# Reshaping a nanobody against ribosomal protein uS11

A lone tryptophan, set on a strand, is the most distinctive residue of this site on uS11, a small ribosomal subunit protein from Prochlorococcus marinus.

Target sequence: MAKPTKKTGSKKTKRNVPNGVAHIQSTFNNTIVSIADTAGEVIAWSSAGASGFKGARKGTPFAAQTAAEAAARRALEQGMRQIEVLVRGPGSGRETAIRALQVAGLEITLIRDVTPLPHNGCRRPKRRRV

Starting nanobody: QVQLVESGGGLVQAGGSLRLSCAASGRGFRILVMGWFRQAPGKERESVAAISLSRGYTHYADSVKGRFTISRDNSKNTVYLQMNSLKPEDTAVYYCAALAPKLSDPDDLSEYWGQGTQVTVSS

Co-folded model of the target and the binder:
């Protein structure tokens, strides 16, 4: 009595969200990968913690790869094919996460580092305007 | 910051149903997405279902599609997982998780986790 669950169209990417934005937030202690549609709605998310890594292992490139693979798989299930990647933070896993998104099958059209500058720190002294 | 409290776990016979709840508390209601993960003994943690809190986008693991339904009540900052037609392989600790900005830096996303609730499905 076999029921082929793989043949129902309703189990595939019914939303058809072909374009999106991936956010990679990489700290020394974690990598979070979230993938949103073009309206900014998160449709897939994973992290080193969501993949079961604990403690210092959450900050490793391997944990970042695992997080990115999981998020990419969910986005691909929603029909996503092309993404822009916004990367934030200094963690060691950011390049590994970017590569894992591409290896999983997402076409990366743009990569941008959006790490914000400190508000009160590293600005040059203001120059006088004449 | 965000605190998550799961409830609704327990022991149920195969074919039965359970409804898990995850209530979020803390400052602000900028939670972007909430979801359920599970981990059986000796297995990797896996995503079960998630829902975005703005527009209600959902996704499900293939293994639970058609049996589990995630829903939200934004007025209570609560998500629910309705689990129907339960099977012994659904036995696991179920964790609620959320993605939200940190209080210390609203541009810096963080993940928050509940303590987990045991679901056991007997044959």
């Amino acid at each position: 009595m076999a029921k082929p669950t793989k043949k129902t169209g309703s189990k595939k990417t019914k939303r058809n969200v072909p374009n999106g934005v991936a956010h990679i937030q990489s700290t020394f202690n974690n990598t979070i990968v979230s993938i949103a549609d073009t309206a900014g709605e998160v449709i897939a998310w994973s992290s080193a913690g969501a993949s079961g890594f604990k403690g210092a292992r959450k900050g490793t490139p391997f944990a970042a790869q695992t997080a990115a693979e999981a998020a990419a798989r969910r986005a691909l299930e929603q029909g996503m094919r092309q993404i822009e990647v916004l990367v934030r933070g200094p963690g060691s896993g950011r390049e590994t996460a970017i590569r894992a998104l591409q290896v999983a099958g997402l076409e990366i059209t743009l990569i941008r580092d959006v790490t914000p500058l400190p508000h009160n720190g590293c600005r040059r002294p203001k120059r006088r305007r004449v | 910051q965000v605190q998550l409290v799961e409830s609704g776990g327990g022991l149920v016979q195969a074919g039965g149903s359970l409804r898990l709840s995850c209530a979020a508390s803390g400052r602000g209601f900028r939670i972007l997405v909430m979801g359920w993960f599970r981990q059986a003994p000796g297995k990797e943690r896996e995503s079960v279902a998630a829902i975005s809190l703005s527009r209600g986008y959902t996704h499900y693991a293939d293994s639970v599609k058609g049996r589990f339904t995630i829903s939200r009540d934004n007025s209570k900052n609560t998500v629910y997982l309705q689990m129907n037609s339960l099977k012994p392989e659904d036995t696991a600790v179920y964790y609620c998780a959320a993605l939200a900005p940190k209080l210390s830096d609203p541009d810096d996303l963080s993940e928050y986790w509940g303590q987990g609730t045991q679901v056991t499905v007997s044959s």

All structures and outcomes here came from computed predictions of the interface, not from measurements. Numbering runs sequentially along each chain and follows no antibody scheme.

At the start, binder residues V33, F37, A97 and L99 surrounded that tryptophan, target W45. The binder's CDR2 loop met target D37 and E41, while CDR3 reached target Q25 and R88. Each step mutated the running best and was compared with it.

## Step 1: S52I and S110L

Binder S52 in CDR2 hydrogen-bonded to target E41, while S110 in CDR3 only grazed target Q25 and I32. With both made hydrophobic, the design ranked far lower and was dropped. No reliable pose emerged. Isoleucine cannot reproduce serine's side-chain hydrogen bond, a possible cause, but neither mutation was tested alone.

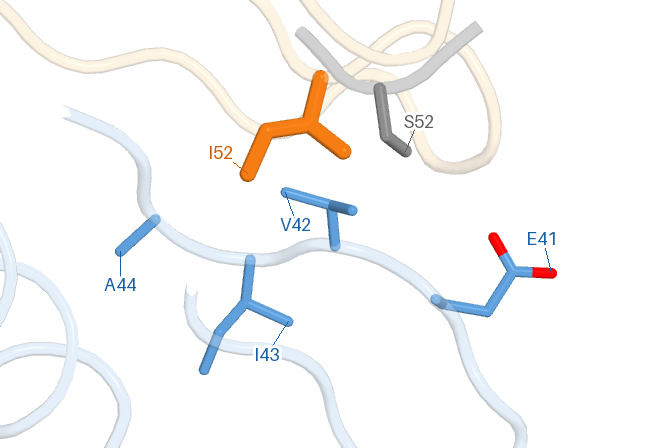
S52I beside target E41, V42, I43 and A44, with the old side chain gray, the new one orange and target residues blue. Here and below, any dashes link polar atoms that lie close in one sampled model; the text follows the consensus of the predictions, so the two can differ.

## Step 2: R55D and L99V

In CDR2, binder R55 formed a salt bridge with target D37 and a backbone hydrogen bond with target E41. In CDR3, L99 lay against target W45. The pair was predicted to weaken binding severely and left the nanobody's placement uncertain. Aspartate probably faced repulsion from the acidic patch, and the shorter valine may have covered less of the tryptophan.

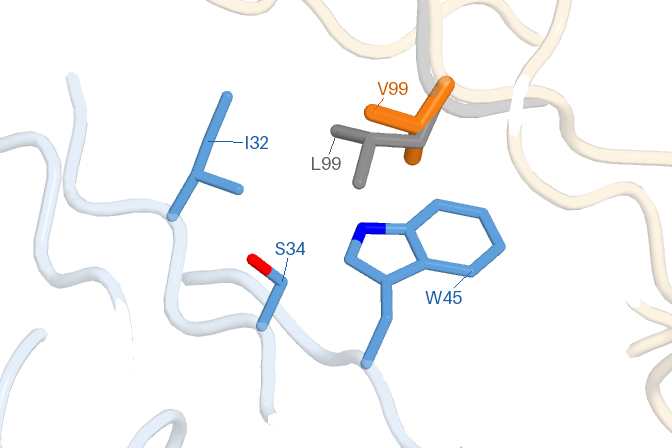
L99V laid onto the earlier pose, with target I32, S34 and W45.

## Step 3: S54G

Binder S54 in CDR2 offered another hydrogen bond to target E41. Removing its side chain gave a design that ranked better and became the running best. Glycine hardly touched E41, so that bond was evidently dispensable. Binder R55 now formed a salt bridge with E41, suggesting that losing the hydroxyl freed the glutamate for a charged partner.

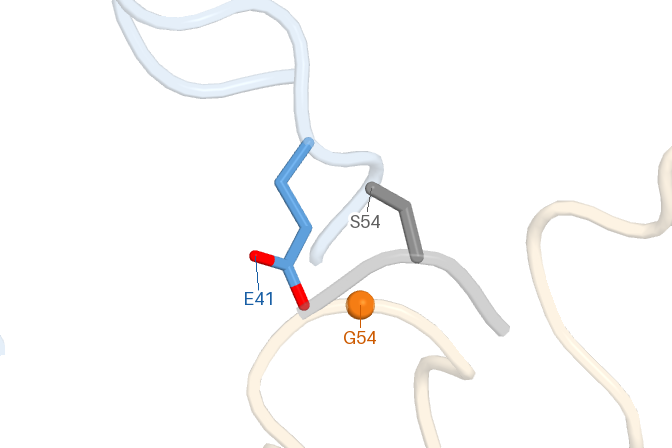
S54G beside target E41.

## Step 4: L99I and D105S

Both mutations fell in CDR3, where L99 rested on target W45 and D105 paired with the charge of target R88. The variant ranked worse. Isoleucine still met W45, but serine only brushed R88. Hydrogen bonds from binder R45 to the backbone of target G49 and from binder D108 to target Q25 also disappeared. Either the lost salt bridge or altered packing could have been responsible.

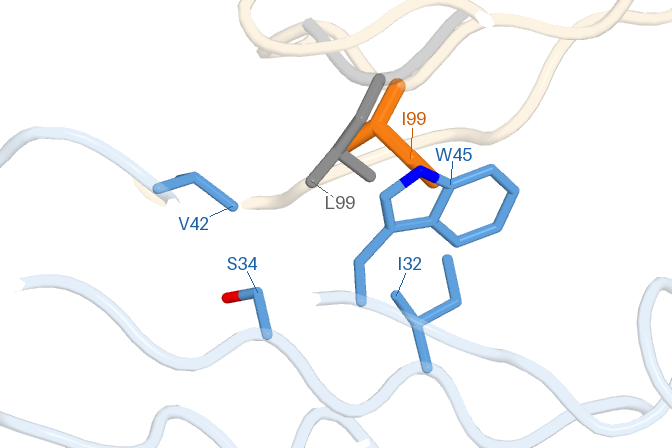
L99I among target I32, S34, V42 and W45.

## Step 5: D107Y and L109Y

These CDR3 residues made backbone hydrogen bonds, D107 with target R88 and L109 with target Q25. Two tyrosines were predicted to be tolerated, without displacing the running best. Both bonds survived, as backbone bonds often do when side chains change. Binder Y107 also reached target H23, and Y109 reached target S34, for no net benefit.

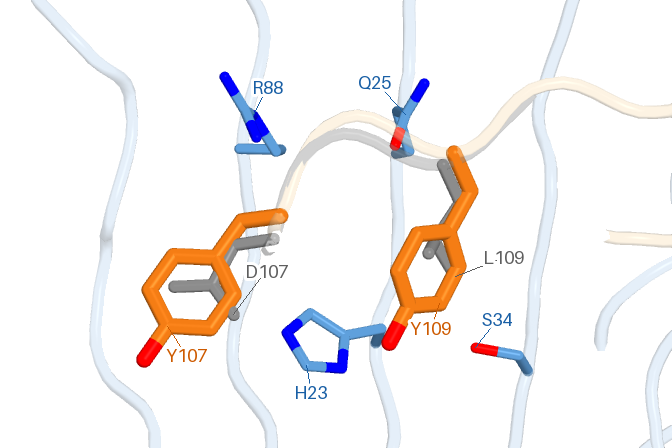
L109Y and D107Y with target H23, Q25, S34 and R88.

## Step 6: S52K and D105Y

This step replaced binder S52, hydrogen-bonded to target E41, and binder D105, salt-bridged to target R88. It was predicted to be highly damaging. The pose shifted, lysine lay against target V42 and I43, and tyrosine found no lasting partner. Contacts elsewhere broke too, including that of binder Y57 with E41. Although lysine's charge complements glutamate, it may have been too long to pair from this position.

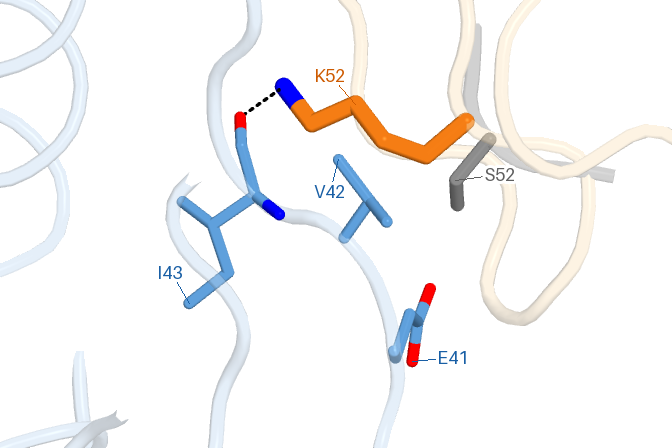
S52K near target E41, V42 and I43.

## Step 7: D107W

Binder D107, linked to target R88 by a backbone hydrogen bond, became tryptophan. The ranking barely moved, and the mutation was not kept. The bond persisted and the large ring added no contact, suggesting that the backbone did the work here.

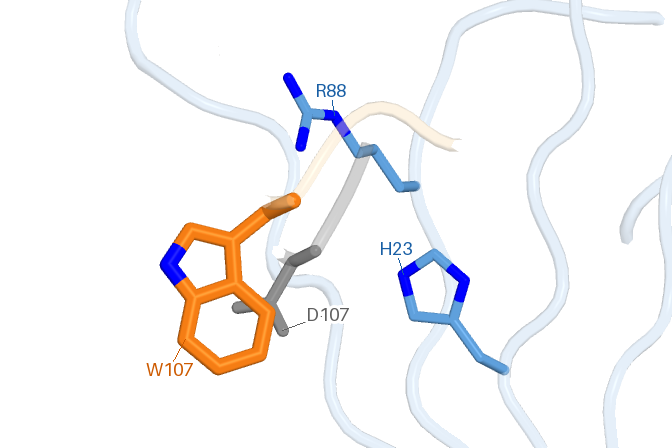
D107W beside target H23 and R88.

## Step 8: Y57F and H59F

In CDR2, Y57 leaned on target E41 and I43, and H59 on target R74. With phenylalanine at both positions, the design ranked lower. Binder F57 kept I43 but traded E41 for target Q78, while F59 stayed against R74. Rings with polar groups may suit this charged surface better, though the two effects could not be separated.

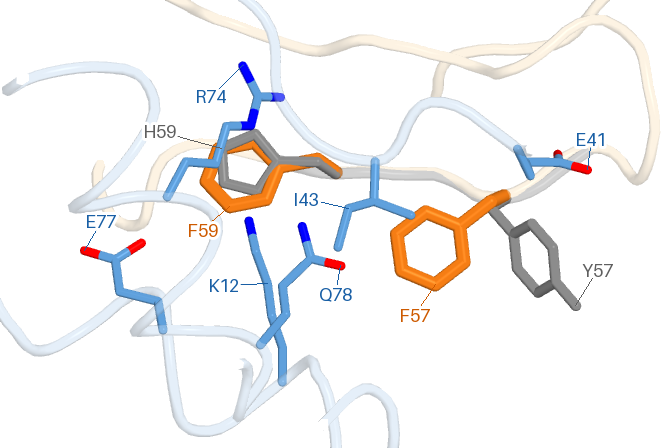
Y57F and H59F, with the old binder laid onto the new pose, near target K12, E41, I43, R74, E77 and Q78.

## Step 9: S52H and R55E

Binder S52 hydrogen-bonded to target E41, and binder R55 formed salt bridges with target D37 and E41. The double mutant ranked far worse and yielded no trustworthy pose. Glutamate probably repelled the arginine's former partners, while histidine may have crowded the space that serine had occupied.

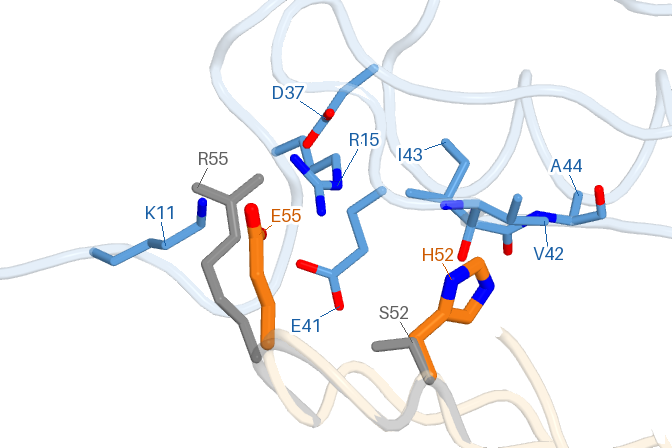
R55E and S52H laid onto the earlier pose, with target K11, R15, D37, E41, V42, I43 and A44.

## Step 10: G35T and S110Y

G35 in CDR1 had no consistent contact with the target, and S110 in CDR3 only skimmed target I32. Together, the mutations were predicted to strengthen binding, and both were carried forward. Threonine pressed against target W45 and hydrogen-bonded to it, whereas tyrosine still scarcely met I32. Binder H59 also gained contact with target Q78. Threonine's methyl and hydroxyl suit a ring that is mostly nonpolar but carries an NH group, a plausible explanation that no single mutant confirmed.

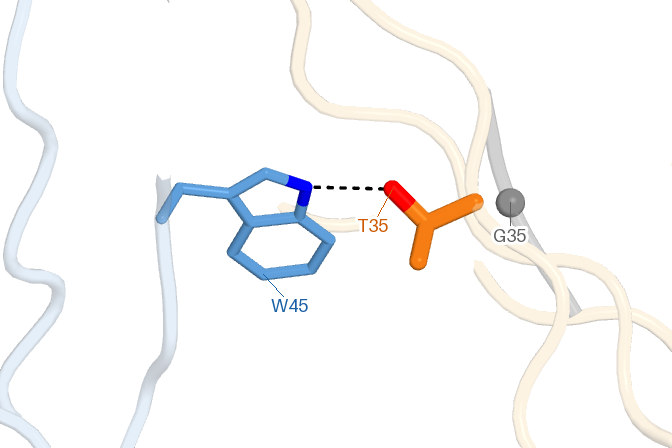
G35T beside target W45.

## Step 11: P101R and D107G

Within CDR3, P101 had no regular target partner, and D107 made its backbone hydrogen bond with target R88. The variant ranked higher and became the running best. Glycine preserved the bond, and the new arginine made no stable contact. Binder D108 took over the R88 salt bridge from D105, while binder R55 lost its bridge to target D37. The loop may have settled differently, but these contacts did not clearly explain the gain.

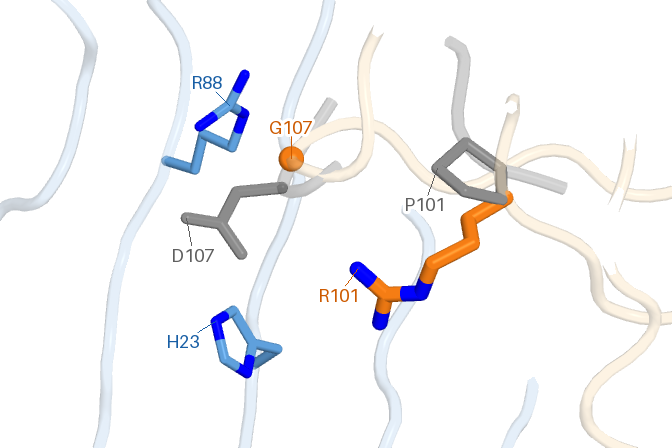
D107G and P101R with target H23 and R88.

## Step 12: S52V and L109V

Valine replaced both binder S52, the hydrogen-bond partner of target E41, and binder L109, which touched target I32 and made a backbone bond with target Q25. Predicted binding weakened. V109 retained both interactions, but V52 touched E41 without a hydrogen bond. Binder D108 gained packing against Q25, while Y57 lost its packing against E41 and H59 against target R74. The missing hydroxyl seemed the likelier cause.

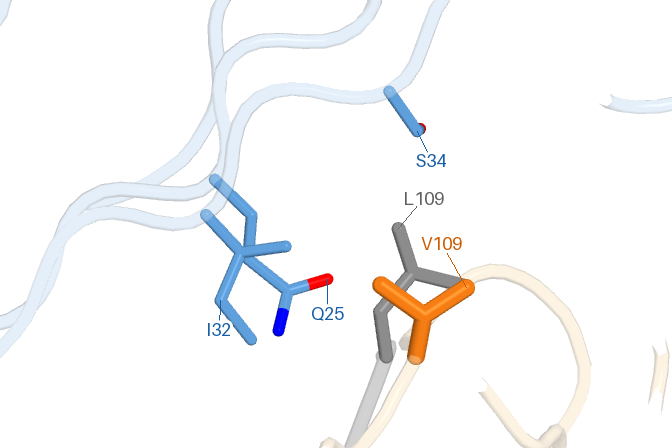
L109V near target Q25, I32 and S34.

## Step 13: Y57H and G107E

Binder Y57 now hydrogen-bonded to target R15 and D37 and lay against R15, E41 and I43, while binder G107 held the backbone bond with target R88. The variant ranked about level and was set aside. Histidine kept I43 and hydrogen-bonded to target Q78, glutamate formed a salt bridge with R88, and binder R55 regained D37. New polar contacts apparently offset the lost ones.

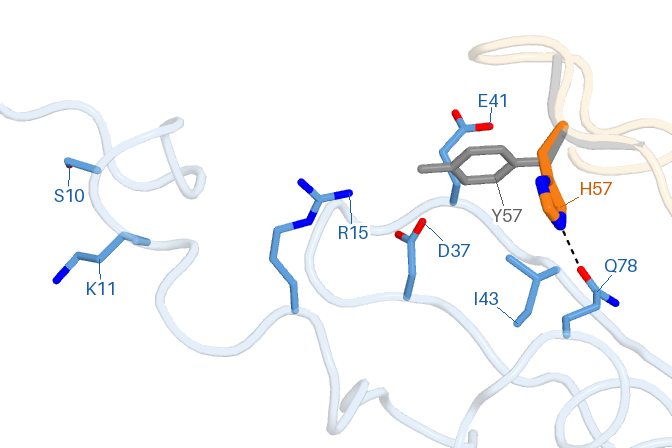
Y57H with target S10, K11, R15, D37, E41, I43 and Q78.

## Step 14: S52T

This mutation added a methyl group to binder S52, which touched and hydrogen-bonded to target E41. It was predicted to be neutral, so serine stayed. Threonine maintained the bond, although binder Y57 lost its packing against E41. Since threonine resembles valine in shape, the result suggested that a small side chain with a hydroxyl was what counted.

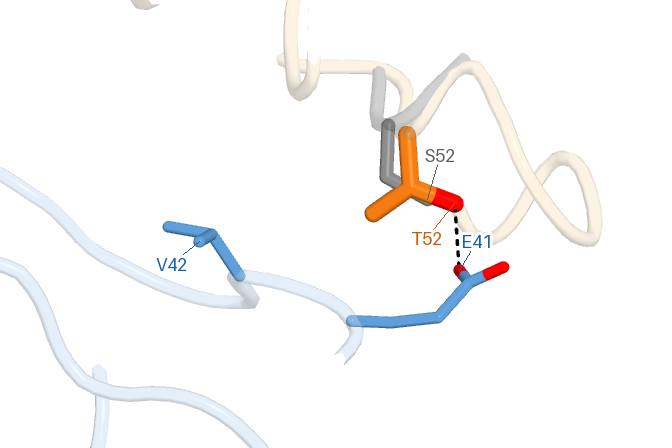
S52T beside target E41 and V42.

## Step 15: L99I and L109R

Two CDR3 leucines changed: L99, against target W45, and L109, against target I32 and backbone-bonded to target Q25. The design ranked below the running best. Isoleucine remained on W45, while arginine kept the Q25 bond but left I32 for target H23. Losing that hydrophobic contact may have hurt, as may isoleucine's different branching.

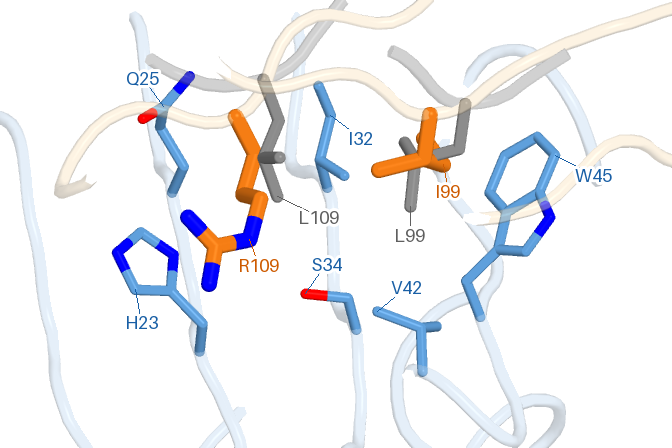
L109R and L99I with target H23, Q25, I32, S34, V42 and W45.

## Step 16: S52E and L99I

Glutamate replaced the binder serine bonded to target E41, and isoleucine replaced the leucine on target W45. A large loss of binding was predicted. I99 still touched W45, but E52 put a negative charge beside E41, making repulsion a likely contributor. Binder R55 recovered its bridge to target D37 but lost its backbone bond with E41. Binder Y57 also lost packing against E41, and L109 against target I32.

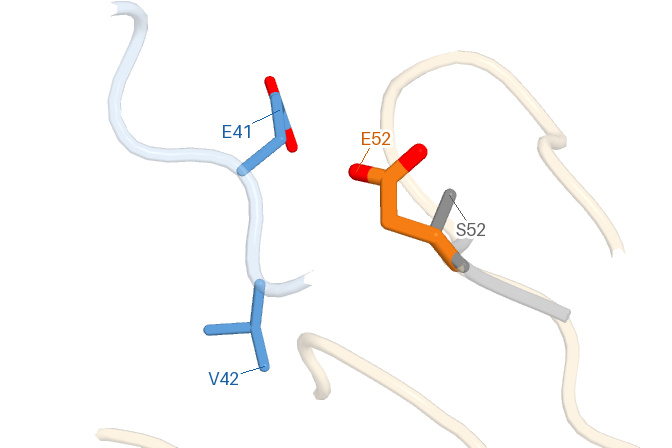
S52E beside target E41 and V42.

## Step 17: G54L and L109M

Binder G54 made only glancing contact with target E41, and binder L109 met target Q25 and I32. The ranking was essentially unchanged, and neither mutation was adopted. Leucine rested on E41, methionine spread across target H23, Q25 and I32 with the backbone bond intact, and binder R55 regained target D37. As in step 5, extra contact brought no clear advantage.

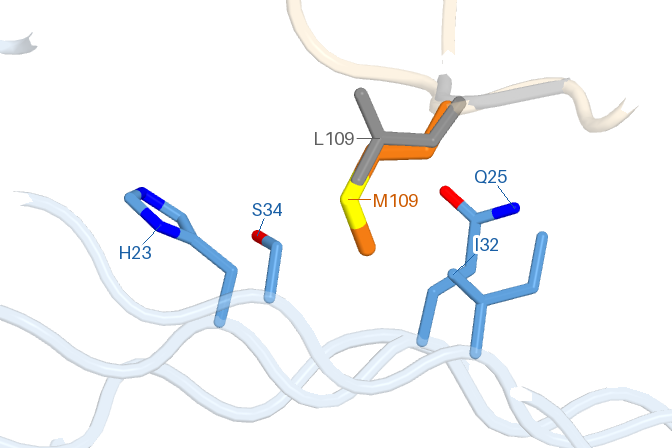
L109M among target H23, Q25, I32 and S34.

## The best design and what this target wants

The overall best came from step 11 and carried G35T, S54G, P101R, D107G and S110Y. It ranked far better than the start, with a confidently predicted interface.

Final nanobody: QVQLVESGGGLVQAGGSLRLSCAASGRGFRILVMTWFRQAPGKERESVAAISLGRGYTHYADSVKGRFTISRDNSKNTVYLQMNSLKPEDTAVYYCAALARKLSDPGDLYEYWGQGTQVTVSS

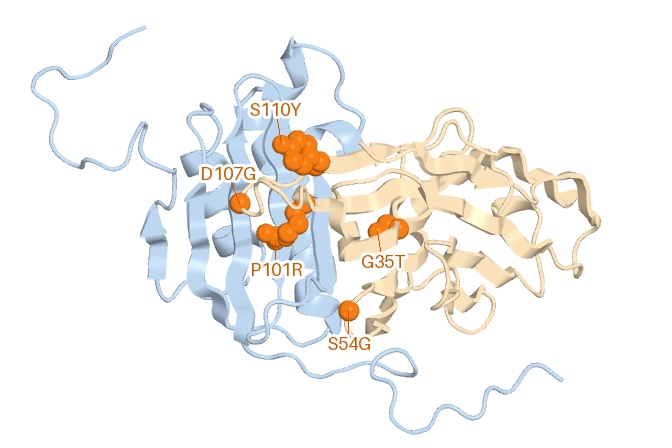
The final complex, with the target pale blue, the binder pale orange and side chains that differ from the start as orange spheres.

The predictions favored a mostly hydrophobic enclosure for target W45, built from binder V33, F37, A97 and L99, with T35 adding a hydrogen bond. Leucine was the safest choice at 99: every variant with valine or isoleucine there ranked lower, though each carried a second mutation. Binder F37 and W113 also covered target A50, and binder E111 hydrogen-bonded to target N30 and S47, but these were never varied.

Around target E41, they favored serine or threonine at binder position 52, arginine at 55, and polar rings at 57 and 59. Glycine ranked above serine at 54. Acidic residues at 52 or 55, and bulky or purely hydrophobic ones at 52, appeared only in lower-ranking double mutants and are best avoided.

Along target Q25 and R88, the predictions favored backbone hydrogen bonds at binder positions 107 and 109, with a neighboring aspartate paired to R88. Position 107 accepted very different side chains. Leucine, methionine and tyrosine were all accommodated at 109, whereas variants with valine or arginine ranked lower. Added bulk along this edge brought no predicted gain.